# A nanobody against a Robiginitomaculaceae peptidase S26 protein

The starting design was a nanobody that sat with its CDR3 loop along a strand of the target, a peptidase S26 domain-containing protein from Robiginitomaculaceae, while CDR1 and CDR2 made flanking contacts. All structures and binding effects here were computed, and none was measured.

Target sequence, possibly a single domain: MFEIVKVRGMSMHPTLAPGDYLILTKARSQMKNLRAGFVVVVDHPKFGIIVKRIKSRGANHIRLIGDGTTSTDSDRLGDIPLSWIKGRVRLIITPKGIRRL

Starting nanobody: QVQLQESGGGLVQAGGSLTLSCAVSGLISRFYEAGWFRQAPGKEREFVAAIGTLNGRTYYTDSVKGRFTISRDNAKNTVFLQMNSLKPEDTAVYYCAAAPLTIGGPSPNEEDYDYWGQGTQVTVSS

Predicted complex (target, then binder):
């Protein structure tokens, strides 16, 4: 039901920091209701396992953006098929506690 | 409690083959990153190979490319290192390591792995 992913890199700073742990859901209702603002983990054929925020959603794809200081990631990543999405981030475990998304 | 147990080490002649296994238990997640590291006598522990068990992506240190193959059996929660064309310089204690799935995939850096086995000795005689 839930998967755990460790954060590396700064693309979601300050929302996520290196060393944070993400708790993902792949529940069917959560995957059906993906929308702009949700944070997702994607297994991208070129870029590997990445974490980004949904910028926009079409019928069969999403567009992604990082929370960092640049928004150019969406053009480089392109349209992301829903089948590449590994889950929606629901909890972030940090040394200071647990946050909900 | 997460536990990693290596097996398959032993004594083998140069040019021979061995298969190492790492049984992983106690993880909550079905998928993880796994790696093999080795430490020869008098040397620092070094990266050998890594695999992401979700997508099967692999990475190897240059000295083992073409000779070693890392693989997984997700149904058995086991990671393997097939070692072929063994050389005396492959003699070392081999350690299995694991971490949760990690953004960017598996790492060659030992500090990125949360769980470690106790090691299995591989000795390659000339």
């Amino acid at each position: 039901m839930f998967e755990i992913v460790k954060v590396r890199g700064m693309s979601m700073h300050p929302t996520l920091a290196p060393g944070d742990y993400l708790i993902l859901t792949k529940a069917r209702s959560q995957m059906k209701n993906l929308r702009a603002g949700f944070v997702v983990v994607v297994d991208h054929p070129k870029f590997g396992i990445i974490v980004k925020r949904i910028k926009s959603r079409g019928a069969n794809h999403i567009r992604l953006i990082g929370d960092g200081t640049t928004s150019t990631d969406s053009d480089r990543l392109g349209d992301i098929p829903l089948s590449w999405i590994k889950g929606r981030v629901r909890l972030i475990i940090t040394p200071k506690g647990i946050r909900r998304l | 409690q997460v536990q990693l147990q290596e097996s398959g080490g032993g004594l083998v002649q140069a040019g021979g083959s061995l298969t190492l296994s790492c049984a992983v238990s106690g993880l909550i997640s079905r998928f993880y990153e796994a790696g093999w590291f080795r430490q020869a006598p008098g040397k620092e522990r070094e990266f050998v190979a890594a695999i992401g068990t979700l997508n099967g992506r692999t990475y190897y240190t240059d000295s083992v490319k073409g000779r070693f193959t890392i693989s997984r059996d997700n149904a058995k929660n086991t990671v393997f290192l097939q070692m072929n064309s063994l050389k005396p310089e492959d003699t070392a204690v081999y350690y299995c390591a694991a971490a949760p799935l990690t953004i960017g995939g598996p790492s060659p850096n030992e500090e990125d792995y949360d769980y470690w086995g106790q090691g299995t000795q591989v000795t390659v005689s000339s």

Numbering runs sequentially along each chain rather than by an antibody scheme. In CDR3, Leu101, Ile103 and Gly104 paired backbone to backbone with the target's Lys6 and Ile49, while Asp112 and Asp114 formed salt bridges with its Arg8 and Lys6. CDR1 met the target's Glu3 and Ile4, and CDR2 reached its Asp43 to Pro45, Ile49 and Lys86. Each mutant was compared with the parent sequence, the best design up to that point.

## Contacts across the three loops

The first mutant had arginine in place of Phe31 and methionine in place of Asn55, and the modelled interface deteriorated. Arg31 gained a salt bridge to the target's Glu3, but the binder's Arg30 lost its own. Met55 rested against the target's Asp43 without asparagine's hydrogen bond. Either mutation could have been responsible.

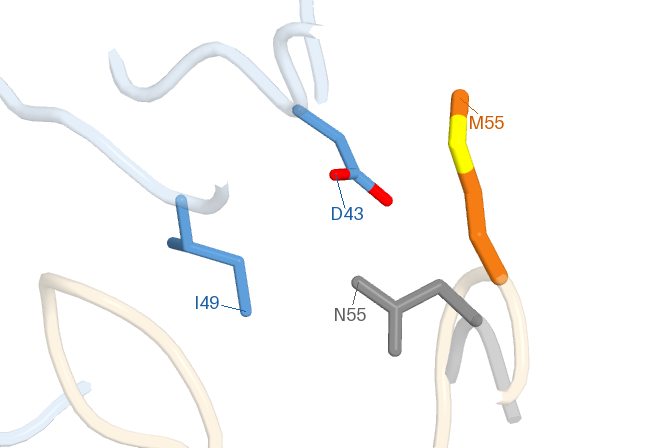
Methionine in place of Asn55 near the target's Asp43 and Ile49, with the old side chain gray, the new one orange and target residues blue. Throughout, dashed lines are the polar contacts of just the one model drawn; a bond that most other predictions lack is treated as absent in the text.

With histidine in place of Arg57 and serine in place of Leu101, the modelled interaction became much weaker, and the binder could not be placed reliably. Arg57 had hydrogen-bonded to the backbone of the target's His44 and Pro45, and Leu101 had covered its Val5 and Ile49. Their effects could not be separated.

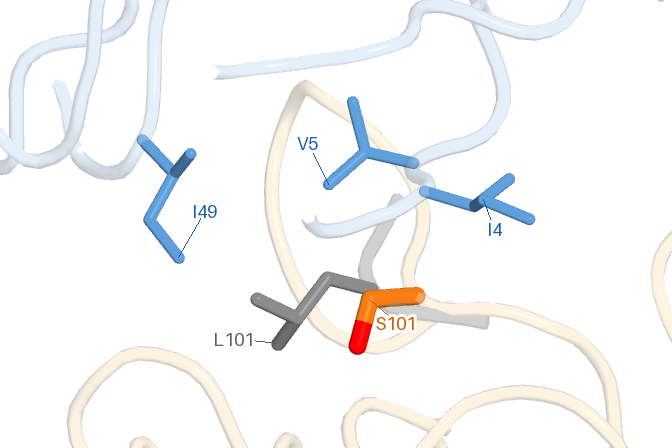
Serine in place of Leu101, with the target's Ile4, Val5 and Ile49.

Asparagine in place of Gly105 was expected to give a much weaker binder. The glycine backbone had hydrogen-bonded to the target's Arg8, but the mutant had no dependable binding geometry to explain the loss.

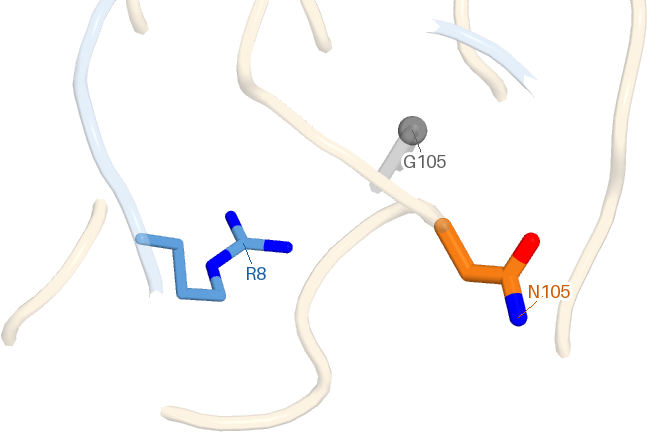
Asparagine in place of Gly105, beside the target's Arg8.

Glutamine in place of Arg57 weakened the modelled interaction. The shorter, neutral side chain kept no lasting contact, probably falling short of the target's His44 and Pro45 backbone. Nearby, the binder's Asn55 lost its hydrogen bond to the target's Asp43.

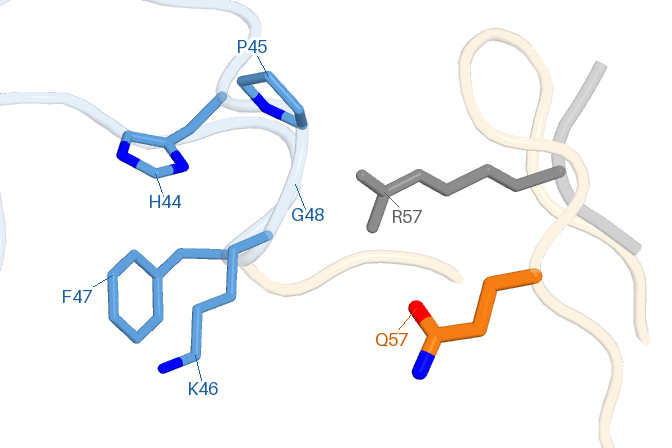
Glutamine in place of Arg57, with the target's His44 to Gly48.

## CDR3 and the Asp43 contact

Glutamate in place of Ile103 improved the modelled interface. Isoleucine had lain against the target's Val5, Val7, Ile49, Ile50 and Val51. Glutamate kept the Val51 contact and the existing backbone bonds, and added hydrogen bonds to the backbone of the target's Arg8 and Gly9. Backbone NH groups suit a carboxylate, which probably outweighed the lost hydrophobic contact. This mutant became the parent sequence.

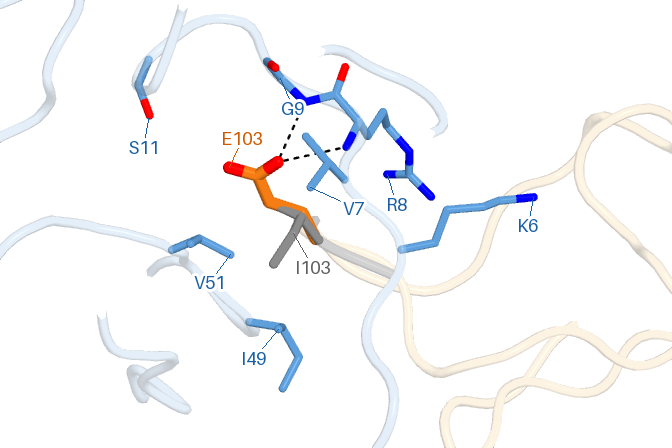
Glutamate in place of Ile103, among the target's Val7, Arg8, Gly9 and Val51.

Threonine in place of Asn55 made for a weaker predicted binder. It touched the target's Asp43 and Ile49 but dropped the hydrogen bond to Asp43, perhaps for lack of reach. A new salt bridge from the binder's Arg57 to that aspartate apparently did not compensate.

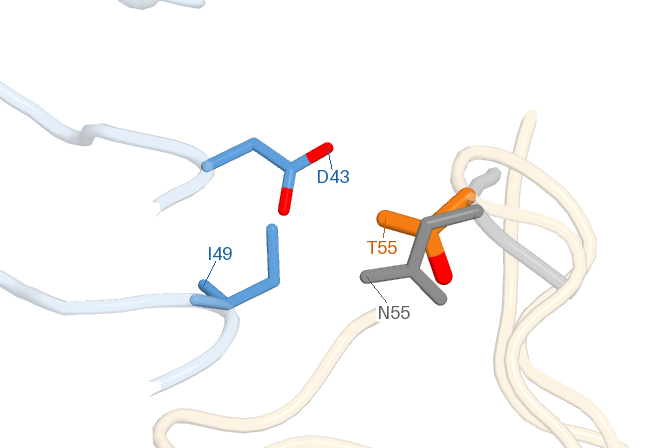
Threonine in place of Asn55, with the target's Asp43 and Ile49.

With tyrosine in place of Pro100, the modelled interaction grew stronger. Both residues lay against the target's Ile4 and Tyr21, but the aromatic ring may have covered them better. The binder's Ser29 also gained hydrogen bonds to the target's Glu3 and Ile4 backbone. Tyr100 joined Glu103 in the parent sequence.

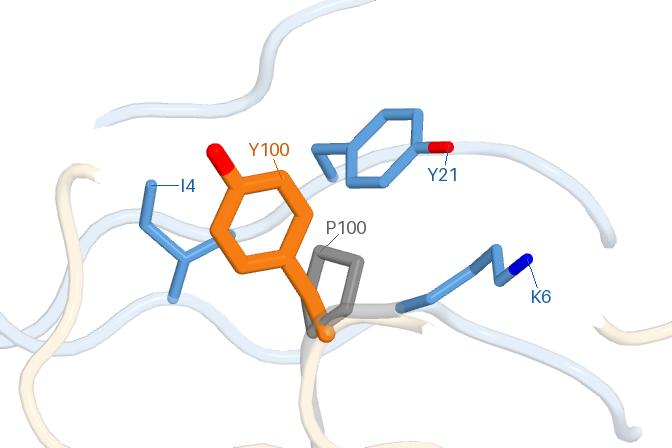
Tyrosine in place of Pro100, with the target's Ile4, Lys6 and Tyr21.

Asparagine in place of Gly105, on this newer parent sequence, left the modelled interface about as good as before. The backbone bond to the target's Arg8 survived, and the side chain added no contact. The mutation was not kept, though its effect evidently depended on the surrounding sequence.

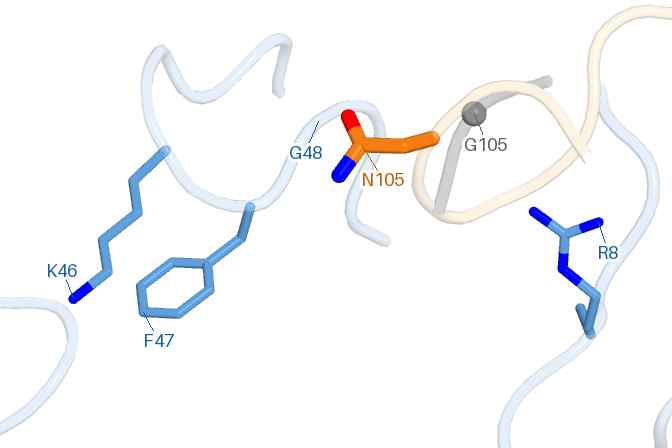
Asparagine in place of Gly105, with the target's Arg8 and Lys46 to Gly48.

Methionine in place of Leu101 caused the modelled interface to deteriorate sharply. Backbone pairing with the target's Lys6 remained, but contact with its Val5 disappeared. Branched leucine may have fitted this hydrophobic spot better than a flexible, linear chain.

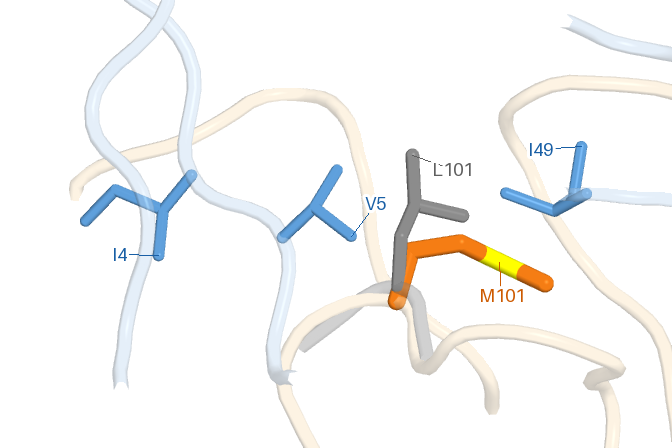
Methionine in place of Leu101, with the target's Ile4, Val5 and Ile49.

## The flanking loops

The mutant with arginine in place of Leu54 was expected to be a far weaker binder. Leucine had leaned on the target's Lys86, whereas arginine formed a salt bridge with its Asp43, and the binder's Asn55 lost hold of that aspartate. The new charge pair seemingly came at the expense of better contacts.

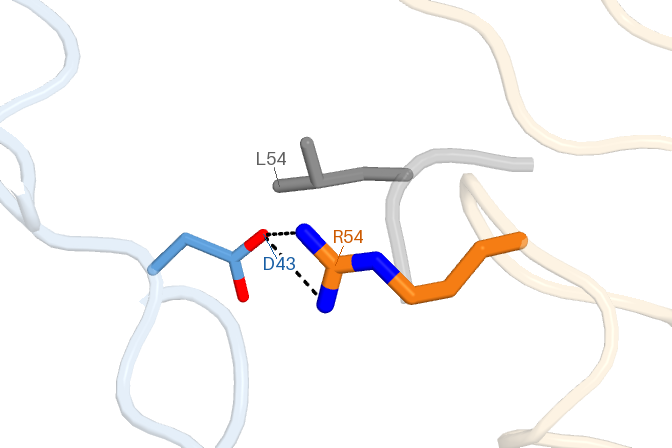
Arginine in place of Leu54 near the target's Asp43, with the old binder laid onto the new pose.

Tyrosine in place of Asn55 greatly weakened the modelled interaction. The ring lay against the target's Asp43 and Pro45 without the hydrogen bond. Like methionine and threonine, it suggested that touching Asp43 was no substitute for bonding to it.

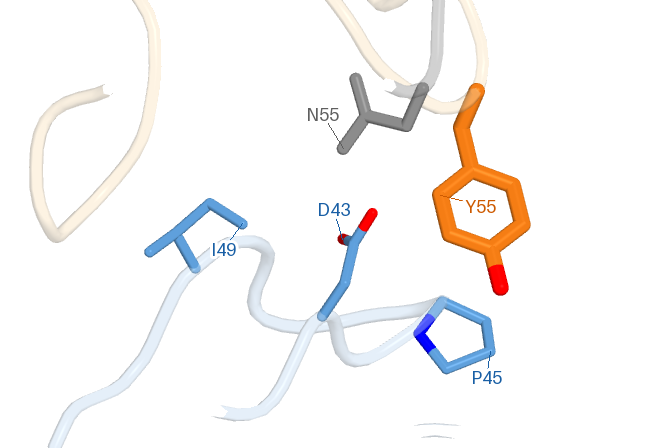
Tyrosine in place of Asn55, with the target's Asp43, Pro45 and Ile49.

Histidine in place of Arg30, together with asparagine in place of Gly105, gave a poorer modelled interface. His30 hydrogen-bonded to the target's Glu3 but gave up the salt bridge and the contact with its Met1. Asn105 kept its backbone bond and had made little difference alone on this parent sequence, so losing arginine was the likelier cause.

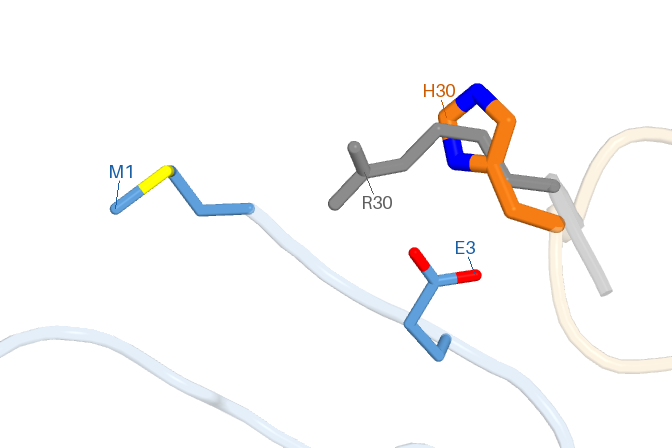
Histidine in place of Arg30, with the target's Met1 and Glu3.

## CDR3 along the target's Val5 to Gly9

With arginine in place of Leu101, predicted binding was far weaker, and the binder's position became uncertain. A long, charged side chain was probably ill suited to leucine's spot on the target's Val5, close to its positive Lys6 and Arg8.

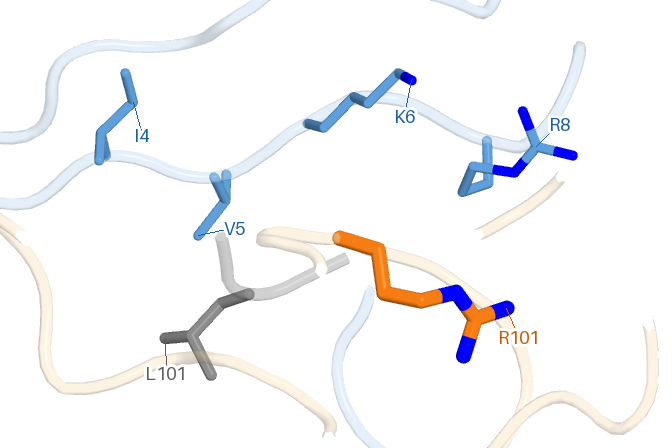
Arginine in place of Leu101, with the target's Ile4, Val5, Lys6 and Arg8.

Aspartate in place of Gly105 weakened the modelled interaction. The backbone bond to the target's Arg8 persisted, and no salt bridge formed despite the opposite charges. The contacts offered no clear reason for the decline.

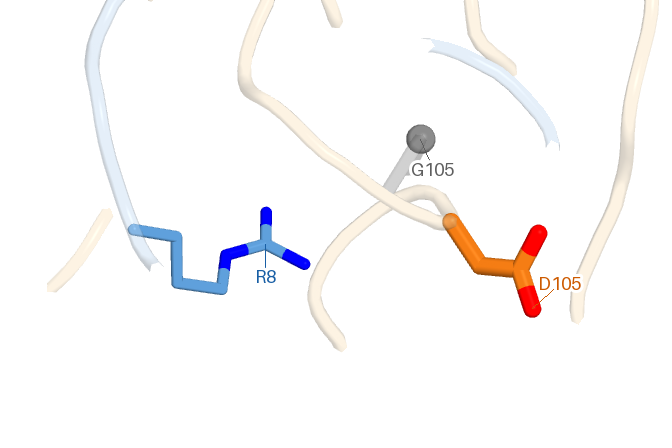
Aspartate in place of Gly105, beside the target's Arg8.

Serine in place of Glu103 was expected to make a much weaker binder, and no trustworthy complex emerged. Serine was presumably too short to supply either glutamate's bonds to the target's Arg8 and Gly9 backbone or the contact with its Val7 and Val51 that both glutamate and isoleucine had made.

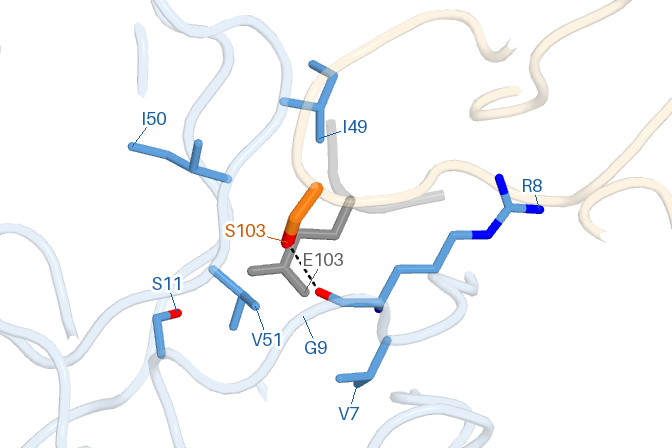
Serine in place of Glu103, with the target's Val7, Arg8, Gly9 and Val51.

## Around the target's Ile4 and Ile49

The modelled interface deteriorated badly with isoleucine in place of Ser29. Contact with the target's Ile4 remained, but serine's hydrogen bonds to Glu3 and the Ile4 backbone vanished, and the binder's Ile28 and Arg30 also lost contacts. The small hydroxyl side chain had probably helped seat CDR1.

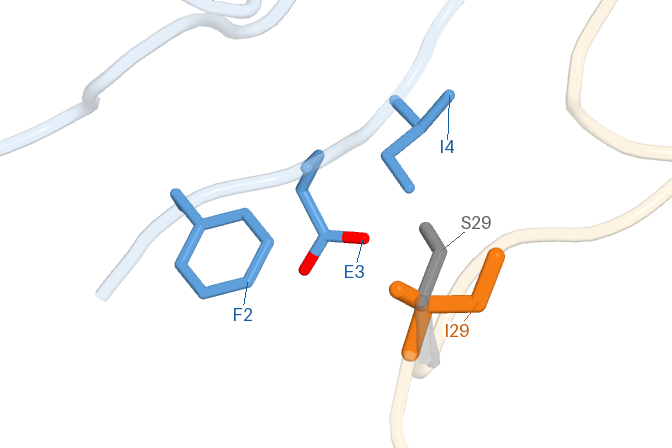
Isoleucine in place of Ser29, with the target's Phe2, Glu3 and Ile4.

Glutamate in place of Gly104 made the modelled interaction far weaker. It gained a salt bridge to the target's Arg8 but lost backbone pairing with its Ile49. That pairing may have required glycine's small size or conformational freedom.

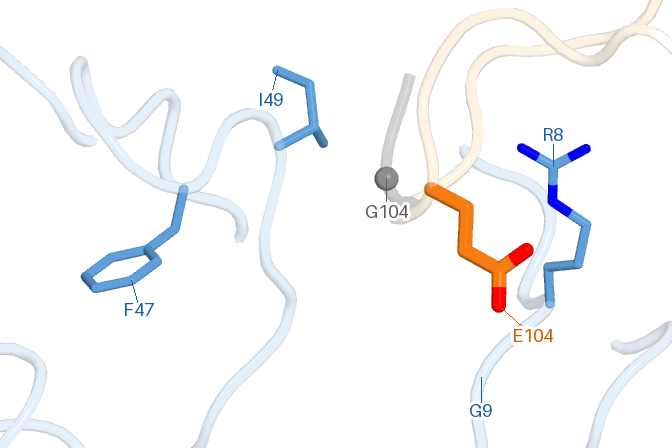
Glutamate in place of Gly104, with the target's Arg8, Gly9, Phe47 and Ile49.

Serine in place of Leu54 gave a much weaker predicted binder. Like arginine, it traded contact with the target's Lys86 for a polar bond to Asp43. The binder's Tyr100 also left the target's Tyr21, suggesting that leucine had helped position the whole nanobody.

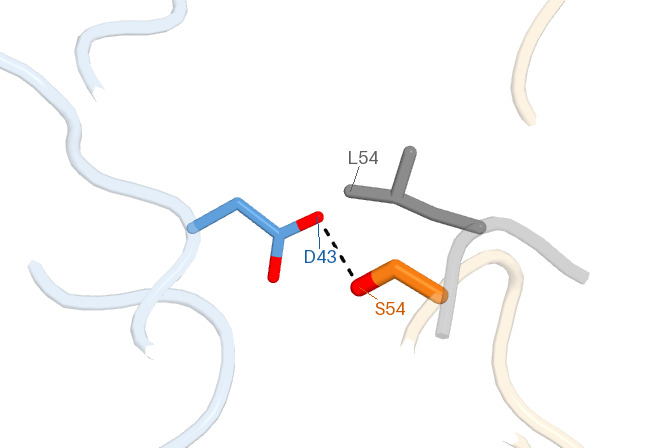
Serine in place of Leu54 near the target's Asp43, with the old binder laid onto the new pose.

With arginine in place of Gly52 and asparagine in place of Gly105, the modelled interface improved. Gly52 had made no lasting contact, whereas Arg52 lay against the target's Ile49. Asn105 exchanged the bond to the target's Arg8 for hydrogen bonds to its Lys46 and Gly48 backbone. Asparagine alone had brought no gain, so arginine may have helped directly or by repositioning CDR3, but it was never tried alone. Both mutations were kept.

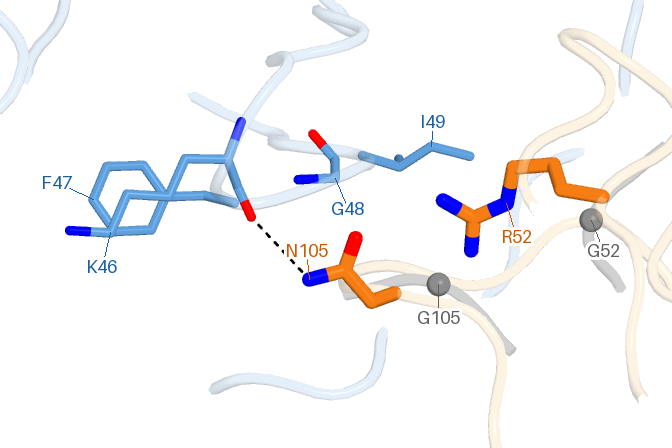
Arginine in place of Gly52 and asparagine in place of Gly105, with the target's Lys46 to Ile49.

## What the target wants

That last mutant, carrying Arg52, Tyr100, Glu103 and Asn105, was the best design. Its interface was confidently modelled, and it was expected to bind far more strongly than the starting nanobody.

Final nanobody: QVQLQESGGGLVQAGGSLTLSCAVSGLISRFYEAGWFRQAPGKEREFVAAIRTLNGRTYYTDSVKGRFTISRDNAKNTVFLQMNSLKPEDTAVYYCAAAYLTEGNPSPNEEDYDYWGQGTQVTVSS

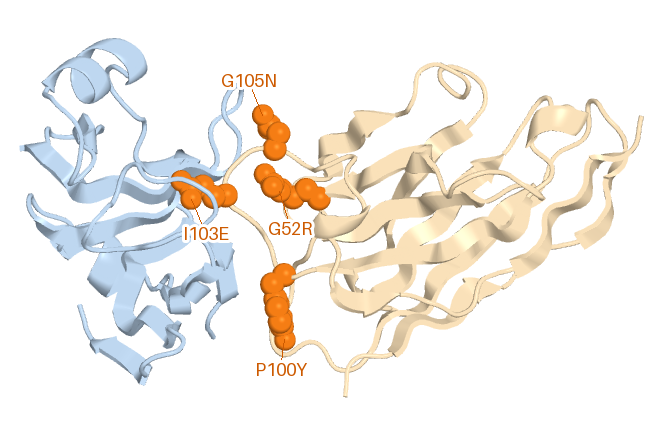
The final complex, with the target pale blue, the binder pale orange and side chains that differ from the start as orange spheres.

The predictions favored a CDR3 paired with the backbone of the target's Lys6 and Ile49. Along that loop, they preferred an aromatic ring at 100 over the target's Ile4 and Tyr21, leucine at 101, glutamate at 103 reaching the target's Arg8 and Gly9 backbone, and glycine at 104. Asparagine at 105 was favored only together with arginine at 52.

On the flanks, the models favored Ser29 and Arg30 facing the target's Glu3, Leu54 against its Lys86, and Asn55 donating a hydrogen bond to its Asp43. Arginine was preferred to glutamine at 57, although it made no steady contact in the final model. The predictions argued against shortening the side chain at 103, replacing either leucine, swapping the hydrogen bonds at 29 or 55 for bulk, and adding salt bridges at the cost of existing contacts or backbone pairing.